The target is a glutaredoxin family protein from Bacillus.

Target sequence: MNKQITLYGHNGCSFCVKAKKWFEENRIDYINKDVTDEHARKEFEAYNADGIPLFVIKDNDKQTEEKIIGFTTTKLVEALSK

Starting antibody Fv, numbered sequentially along each chain: VH: QVQLQESGPGLVKPSETLSLTCTVSGFSLSSYTLHWVRQAPGKGLEWLGVIIPGGLTFYNTPFTSRLTISVDTSKNQFSLKLSSVTAADTAVYYCARGEDPDLYHWGQGTLVTVSS VL: EIVLTQSPDFQSVTPKEKVTITCRASQSIGDGLHWYQQKPDQSPKLLIKHASTLVSGIPSRFSGSGSGTDFTLTINSLEAEDAATYYCQQIFIIPYTFGQGTKLEIK

The two are predicted to dock like this:
Amino acid sequence: MNKQITLYGHNGCSFCVKAKKWFEENRIDYINKDVTDEHARKEFEAYNADGIPLFVIKDNDKQTEEKIIGFTTTKLVEALSK
Amino acid sequence: QVQLQESGPGLVKPSETLSLTCTVSGFSLSSYTLHWVRQAPGKGLEWLGVIIPGGLTFYNTPFTSRLTISVDTSKNQFSLKLSSVTAADTAVYYCARGEDPDLYHWGQGTLVTVSS
Amino acid sequence: EIVLTQSPDFQSVTPKEKVTITCRASQSIGDGLHWYQQKPDQSPKLLIKHASTLVSGIPSRFSGSGSGTDFTLTINSLEAEDAATYYCQQIFIIPYTFGQGTKLEIK
Repeated sequence: MNKQITLYGHNGCSFCVKAKKWFEENRIDYINKDVTDEHARKEFEAYNADGIPLFVIKDNDKQTEEKIIGFTTTKLVEALSK
Repeated sequence: QVQLQESGPGLVKPSETLSLTCTVSGFSLSSYTLHWVRQAPGKGLEWLGVIIPGGLTFYNTPFTSRLTISVDTSKNQFSLKLSSVTAADTAVYYCARGEDPDLYHWGQGTLVTVSS
Repeated sequence: EIVLTQSPDFQSVTPKEKVTITCRASQSIGDGLHWYQQKPDQSPKLLIKHASTLVSGIPSRFSGSGSGTDFTLTINSLEAEDAATYYCQQIFIIPYTFGQGTKLEIK
């Protein structure tokens, strides 16, 4: 996998749930980080993001990282197509 | 049956800290998002903030430096502290339980007046 | 921050008529909008979730529509008990801001 997608959110977040469904329907692999867990919460806090869901997209080939706040399929498709 | 009830002093002096408690029953505080919303007299609703299971909090932008939301599961309570209050903080304060972000269980509200 | 602008601020309405209230978001929020009813001296009551889903126990004369930036709450055949203030709230991304409200009164 040349791109790694991490989703920070929780199961009571409707747009987090929509994002998971969208990834699964489109067969996109992702890492789920539940912010109700202390370790995931501290990771999330280190990004200083203003909300959830937060997507962190790492390009392992280019050694770059992009952050997307909020579930917008257009932004996610654009980030994954780079 | 899900119930939420706000409590605290109805009068707070300017520059002091407004402190409110929401006592809950019929659900586990550790399983739901918990919100505070306020409404100045004759004005609209203003979302203040939320605490998520596990302790992560988010506050509306104007309140990030003054607002603290916390949970005490042993007492079935969650609380709001708003520091450095002014007359602009006079409002009815509501606590609410969300099933993110559906706020379908609300307390009855408590009026807090900021006056010297 | 996402700003929600409701129209109108106030409307005087006749029973049995159809009433529409609009909410416009400053950016696209998908279907991430809720509608609330608040009667004097009462807590807000959730009517419509996710733009168009009627909450259990709410009369079927209430409906919601829209997506993206433009949303509508409709009361089909207004009843006297529907005199209240109505708020939209976006639930797309924190902070979950409210619109300024629309007050409905009976003529």

All structures and binding effects here are computed, not measured.

## Round 1: VH F58N

VH F58, in CDR-H2, lies against target F44, D50, G51 and I52. The swap to asparagine is strongly disfavored by the calculation, and the starting design remains the parent sequence. The variant cannot be placed reliably on the target, probably because a small polar amide cannot cover the surface that the ring does.

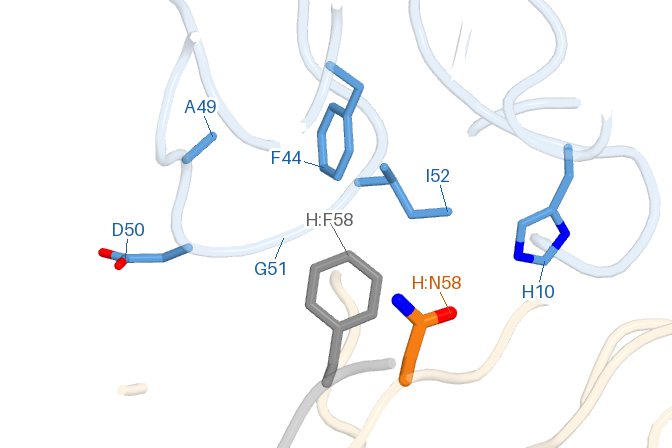
VH F58N, with the old side chain in gray, the new one in orange, and target H10, F44 and A49 through I52 in blue. Only one of the repeated predictions is pictured each time, with dashes for its possible hydrogen bonds; the description keeps to bonds found in a majority of the models.

## Round 2: VH D100V

In CDR-H3, VH D100 hydrogen-bonds to the backbone of target S14. Valine comes out behind in the prediction. It contacts target E78, outside the original site, and VH F58 loses touch with target D50. The binder appears to have shifted, so the cost may go beyond the missing hydrogen bond.

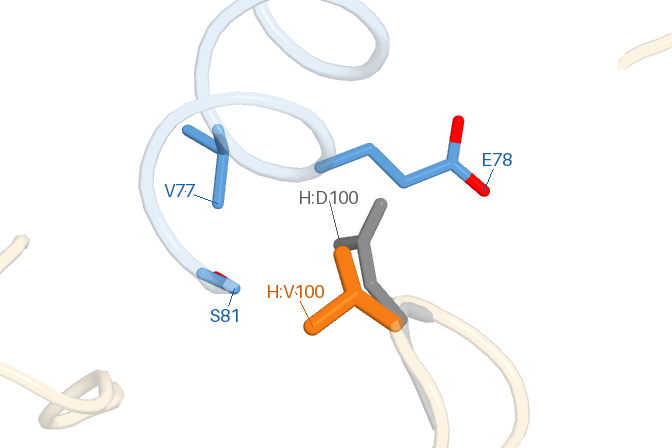
VH D100V near target V77, E78 and S81, with the old binder laid onto the new pose.

## Round 3: VH L56F

VH L56, in CDR-H2, nestles among target V35 and the helix residues R41, F44 and E45. Phenylalanine here is computed to be highly unfavorable. No dependable binding arrangement emerges, which suggests that a rigid ring fits poorly in the space leucine occupies.

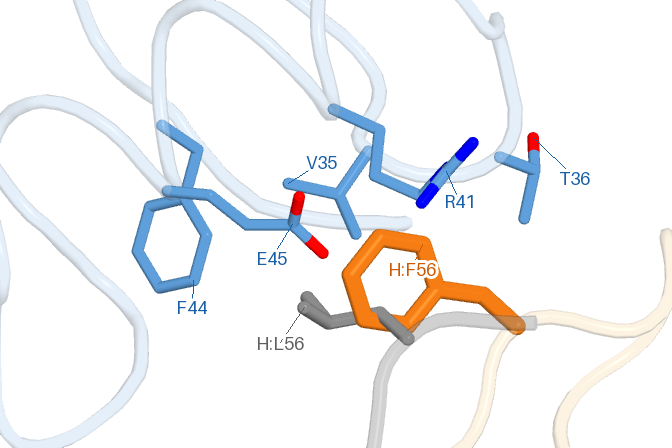
VH L56F among target V35, T36, R41, F44 and E45.

## Round 4: VH L56W

The same leucine, in contact with target V35, R41, F44 and E45, becomes tryptophan. This swap comes out far behind in the prediction, and the binder's placement is again uncertain. Taken together, the two aromatic swaps point to a limit on size or shape at this spot.

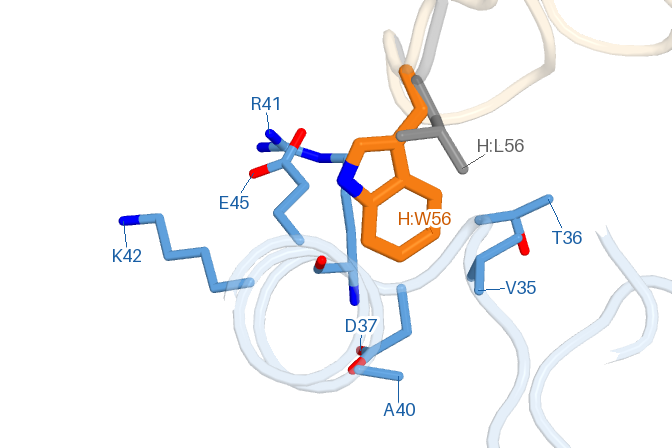
VH L56W laid onto the earlier design's pose, with target residues including V35, T36, R41 and E45.

## Round 5: VH P53N

VH P53 rests on target T36 from CDR-H2. The calculation heavily disfavors asparagine in its place and yields no trustworthy pose. Proline both restricts the backbone and offers a small nonpolar surface, and the loop may depend on either property.

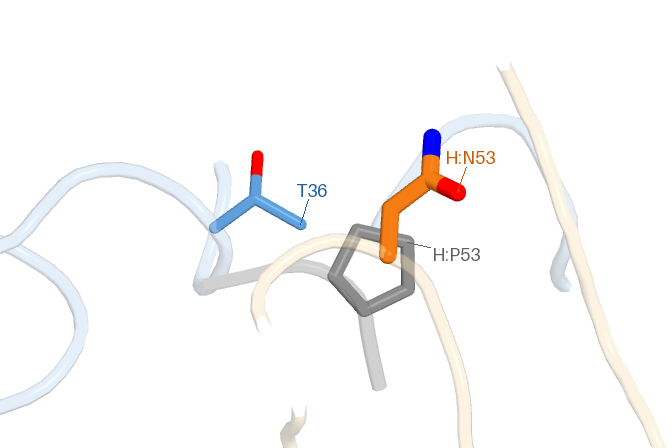
VH P53N beside target T36.

## Round 6: VH I52M

VH I52, also in CDR-H2, sits against target H10. Methionine is computed to be unfavorable, and the modelled complex is too uncertain to assign new contacts. Both side chains are hydrophobic, so the stiffer, branched shape of isoleucine may be what counts.

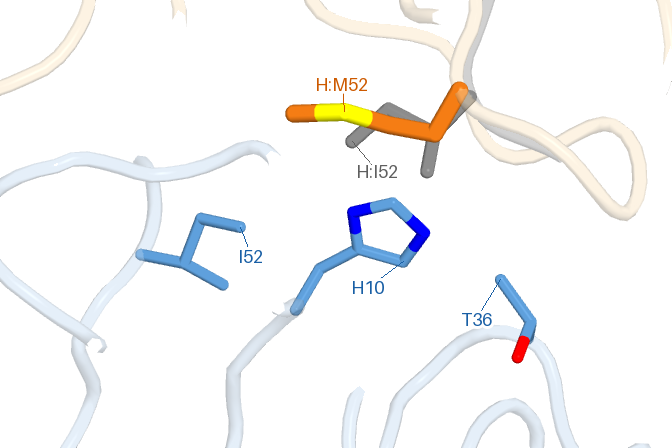
VH I52M with target H10, T36 and I52.

## Round 7: VH F58T

Threonine replaces the VH F58 ring that covers target F44, D50, G51 and I52. The variant falls far behind in the prediction, with no well-defined position on the target. As with asparagine, a short polar side chain probably leaves too much of this patch uncovered.

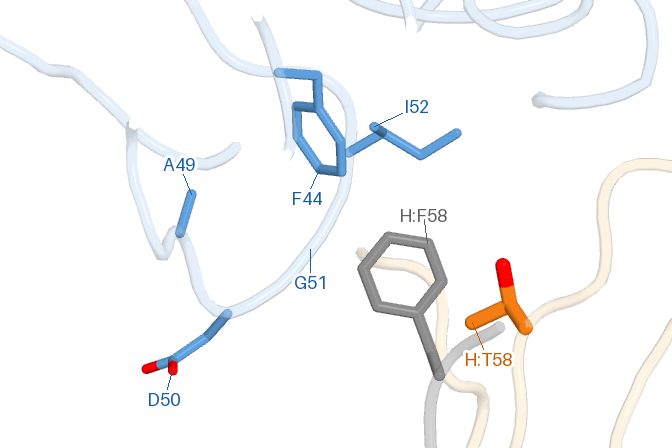
VH F58T facing target F44 and A49 through I52.

## Round 8: VL G30D

VL G30, in CDR-L1, has no consistent contact with the target. Aspartate is favored by the calculation, and the swap joins the parent sequence. VL D30 leans on target F15 and forms a salt bridge with target K18, which already pairs with VL D31 in the starting design. The gain plausibly comes from placing another negative charge by this lysine while adding contact where there was no side chain.

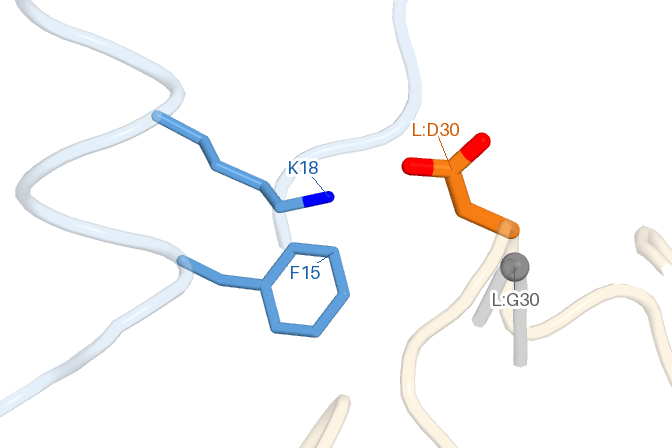
VL G30D next to target F15 and K18.

## Round 9: VL I91F

VL I91, in CDR-L3, presses against target F15. Phenylalanine comes out behind in the prediction and is not kept. The ring reaches target S14 as well as F15, and VL I94 gains packing and a backbone-to-backbone hydrogen bond with target I52. These added contacts do not explain the setback.

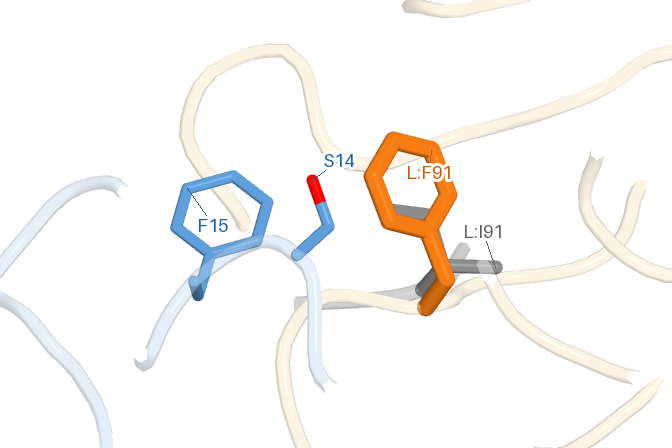
VL I91F with target S14 and F15.

## Round 10: VH T33D/VL I29T

VH T33 in CDR-H1 only grazes target H10, and VL I29 in CDR-L1 only grazes target F15. The double swap is computed to be favorable, and both changes enter the parent sequence. VH D33 now hydrogen-bonds to target H10, while VL T29 stays at the fringe of target F15. Pairing a carboxylate with histidine is a plausible source of the gain, but neither swap is tested alone, so the credit cannot be divided.

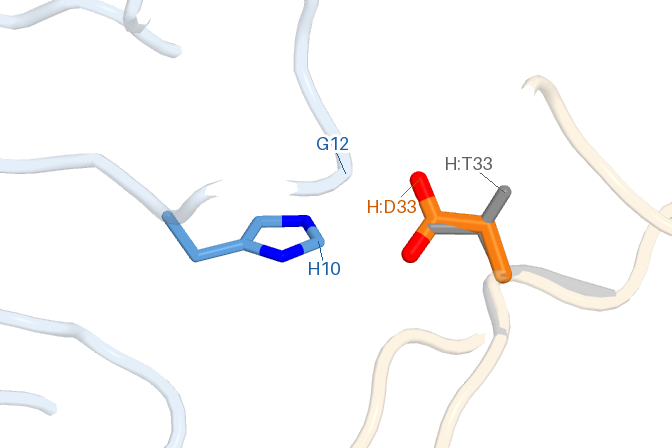
VH T33D near target H10 and G12.

## Round 11: VH F58N/VL H50L

VH F58 spans target F44, D50, G51 and I52, whereas VL H50, in CDR-L2, just brushes target S14. Swapping both is strongly disfavored by the calculation. VH N58 keeps only faint contact with target D50 and G51, and VL L50 has no lasting partner, although VL F92 gains packing with target G70 and T72. Round 1 suggests that losing the ring could be enough to explain this, leaving the effect of VL H50L unknown.

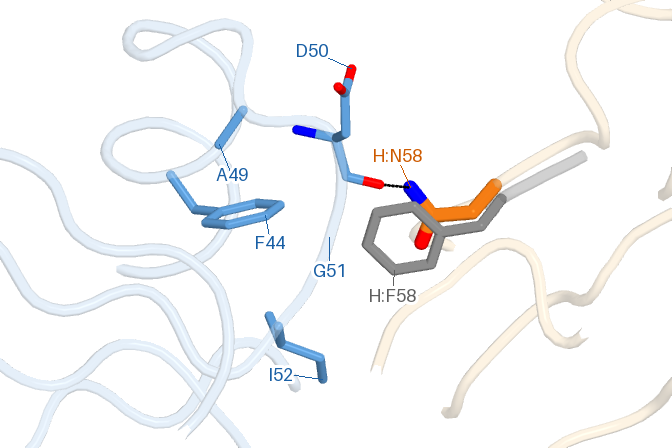
VH F58N alongside target F44 and A49 through I52.

## Round 12: VL I94S

VL I94, in CDR-L3, makes only glancing contact with target D50. Serine comes out far ahead in the prediction and is carried into the parent sequence. Its hydroxyl hydrogen-bonds to the backbone of target D50, and neighboring VL I93 gains contact with target G51 and I52. A small polar side chain likely suits this stretch of backbone and lets the two loops settle closer together.

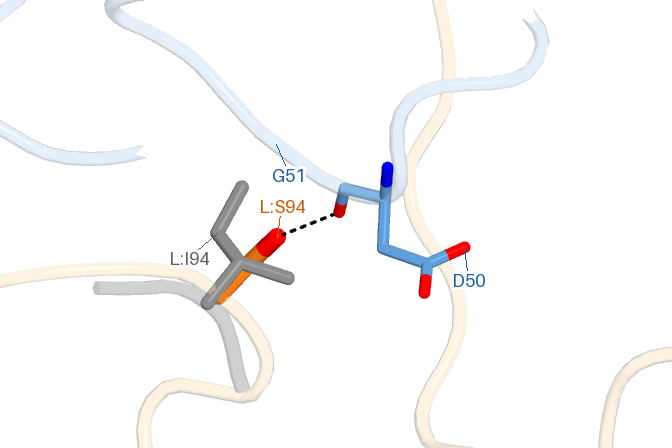
VL I94S beside target D50 and G51.

## Round 13: VL H50N/F92R

VL H50 skims target S14, and VL F92, in CDR-L3, lies across target F15, G70 and F71. The pair of swaps is computed to be very unfavorable. VL R92 retains only target F15, and VL N50 makes no regular contact. VL I93 picks up target G70, but VH D100 loses the contacts it has in the parent sequence with target G12 and C13. A charged side chain on a largely nonpolar patch is a reasonable suspect, though the two swaps are not separated.

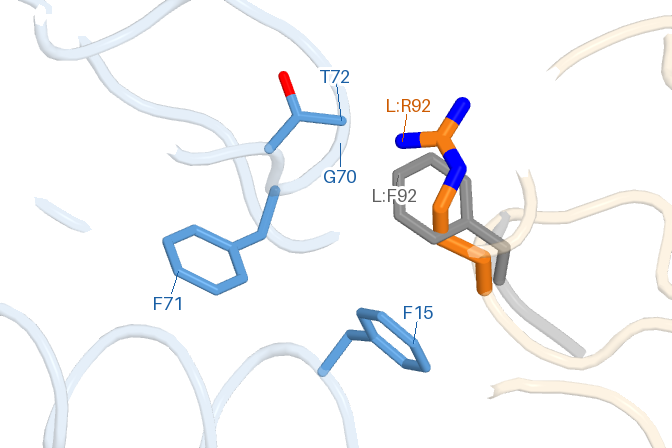
VL F92R with target F15, G70, F71 and T72.

## Round 14: VH D100F

In the current parent sequence, VH D100 fits against target G12, C13 and S14 and hydrogen-bonds to the backbone of the latter two. Phenylalanine comes out about level in the prediction, so aspartate stays. The ring contacts target G12, S14 and V17, and this packing may offset the lost hydrogen bonds. The smaller valine, tried on an earlier parent sequence, perhaps could not compensate in this way.

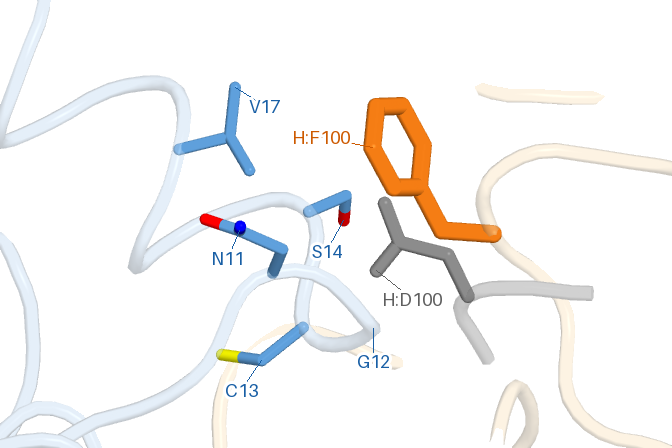
VH D100F by target N11 through S14 and V17.

## Round 15: VL S94G

Glycine removes the VL S94 hydroxyl that bonds to the backbone of target D50. The swap is disfavored by the calculation. VL G94 has no persistent target contact, and VH D100 lets go of target G12 and C13. Small size alone therefore seems insufficient: serine probably contributes through its hydrogen bond, and glycine may also loosen the loop.

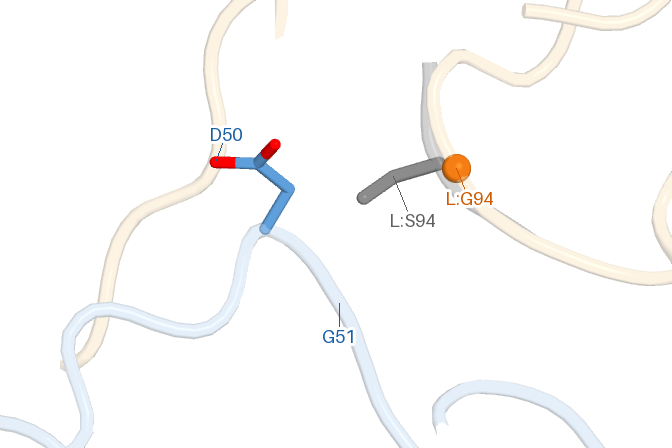
VL S94G near target D50 and G51.

## Round 16: VL F92W

VL F92, which covers target F15, G70 and F71, is enlarged to tryptophan. The change is computed to be roughly neutral, and the parent sequence keeps phenylalanine. VL W92 holds the same partners and adds a hydrogen bond to the backbone of target F71, while VH D100 loses its packing and hydrogen bond with target C13. The gain and loss may cancel.

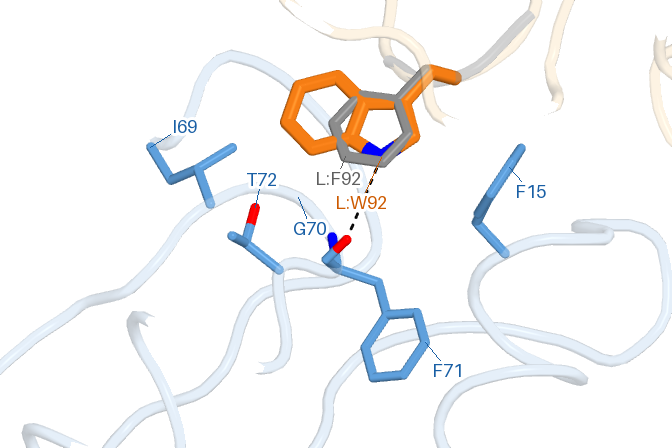
VL F92W against target F15 and I69 through T72.

## Round 17: VH D33T/P53Y

VH D33, hydrogen-bonded to target H10, returns to threonine, and VH P53, resting on target T36, becomes tyrosine. The combination comes out far behind in the prediction and is not kept. VH T33 has only marginal contact with target H10 and G12, VH Y53 still meets target T36, and VH D100 loses target G12 and C13. Both the missing bond to H10 and the loss of proline's rigidity could contribute, in unknown proportions.

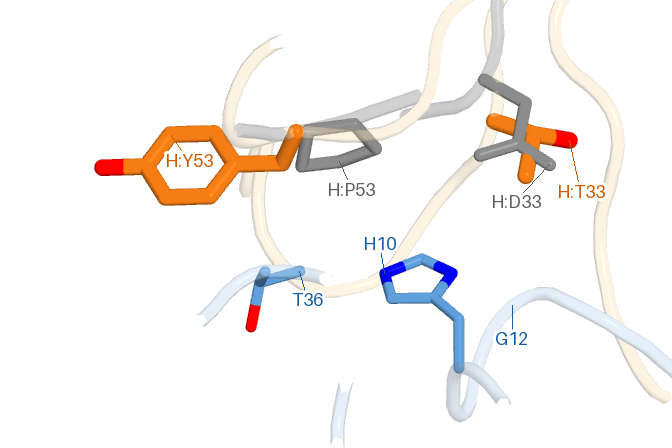
VH D33T/P53Y with target H10, G12 and T36.

## What the predictions favor

The best design in the series is the parent sequence from round 12, which carries VH T33D and VL I29T/G30D/I94S. It comes out far ahead of the start in the prediction, and its interface is modelled with confidence.

Final sequence: VH: QVQLQESGPGLVKPSETLSLTCTVSGFSLSSYDLHWVRQAPGKGLEWLGVIIPGGLTFYNTPFTSRLTISVDTSKNQFSLKLSSVTAADTAVYYCARGEDPDLYHWGQGTLVTVSS VL: EIVLTQSPDFQSVTPKEKVTITCRASQSTDDGLHWYQQKPDQSPKLLIKHASTLVSGIPSRFSGSGSGTDFTLTINSLEAEDAATYYCQQIFISPYTFGQGTKLEIK

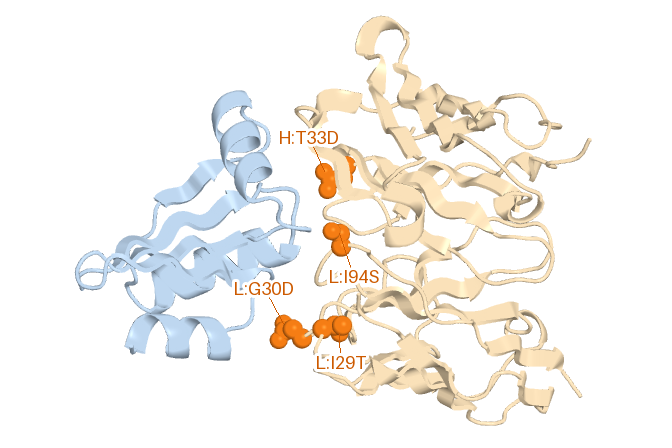
The whole final complex, with the target in pale blue, the binder in pale orange and the side chains that differ from the start as orange spheres.

The predictions favor a closely fitted, nonpolar CDR-H2: branched VH I52 on target H10, VH P53 on target T36, aliphatic VH L56 among target V35, R41, F44 and E45, and aromatic VH F58 over target F44 and the D50 to I52 loop. The backbone of VH G54 also bonds to target R41, though that position is never varied. In CDR-L3, they favor isoleucine at VL 91 on target F15 and either phenylalanine or tryptophan at VL 92 across target F15, G70 and F71. VL I93, also unvaried, adds packing on target G51, I52 and I69.

Around this packing, the calculation prefers short polar side chains with a definite partner. Serine at VL 94, bonded to the backbone of target D50, gives the largest predicted gain. Aspartate at VL 30 joins VL D31 at target K18. Aspartate at VH 33 pairs with target H10, although its support comes only from double swaps. VH 100 does about equally well with aspartate or phenylalanine near target G12 and S14.

The predictions argue against small polar residues at VH 58, aromatic rings at VH 56, methionine at VH 52, asparagine at VH 53, valine at VH 100, phenylalanine at VL 91, and glycine or isoleucine at VL 94. Arginine at VL 92, tyrosine at VH 53 and replacements for VL H50 appear only in strongly disfavored pairs, so their individual effects remain open.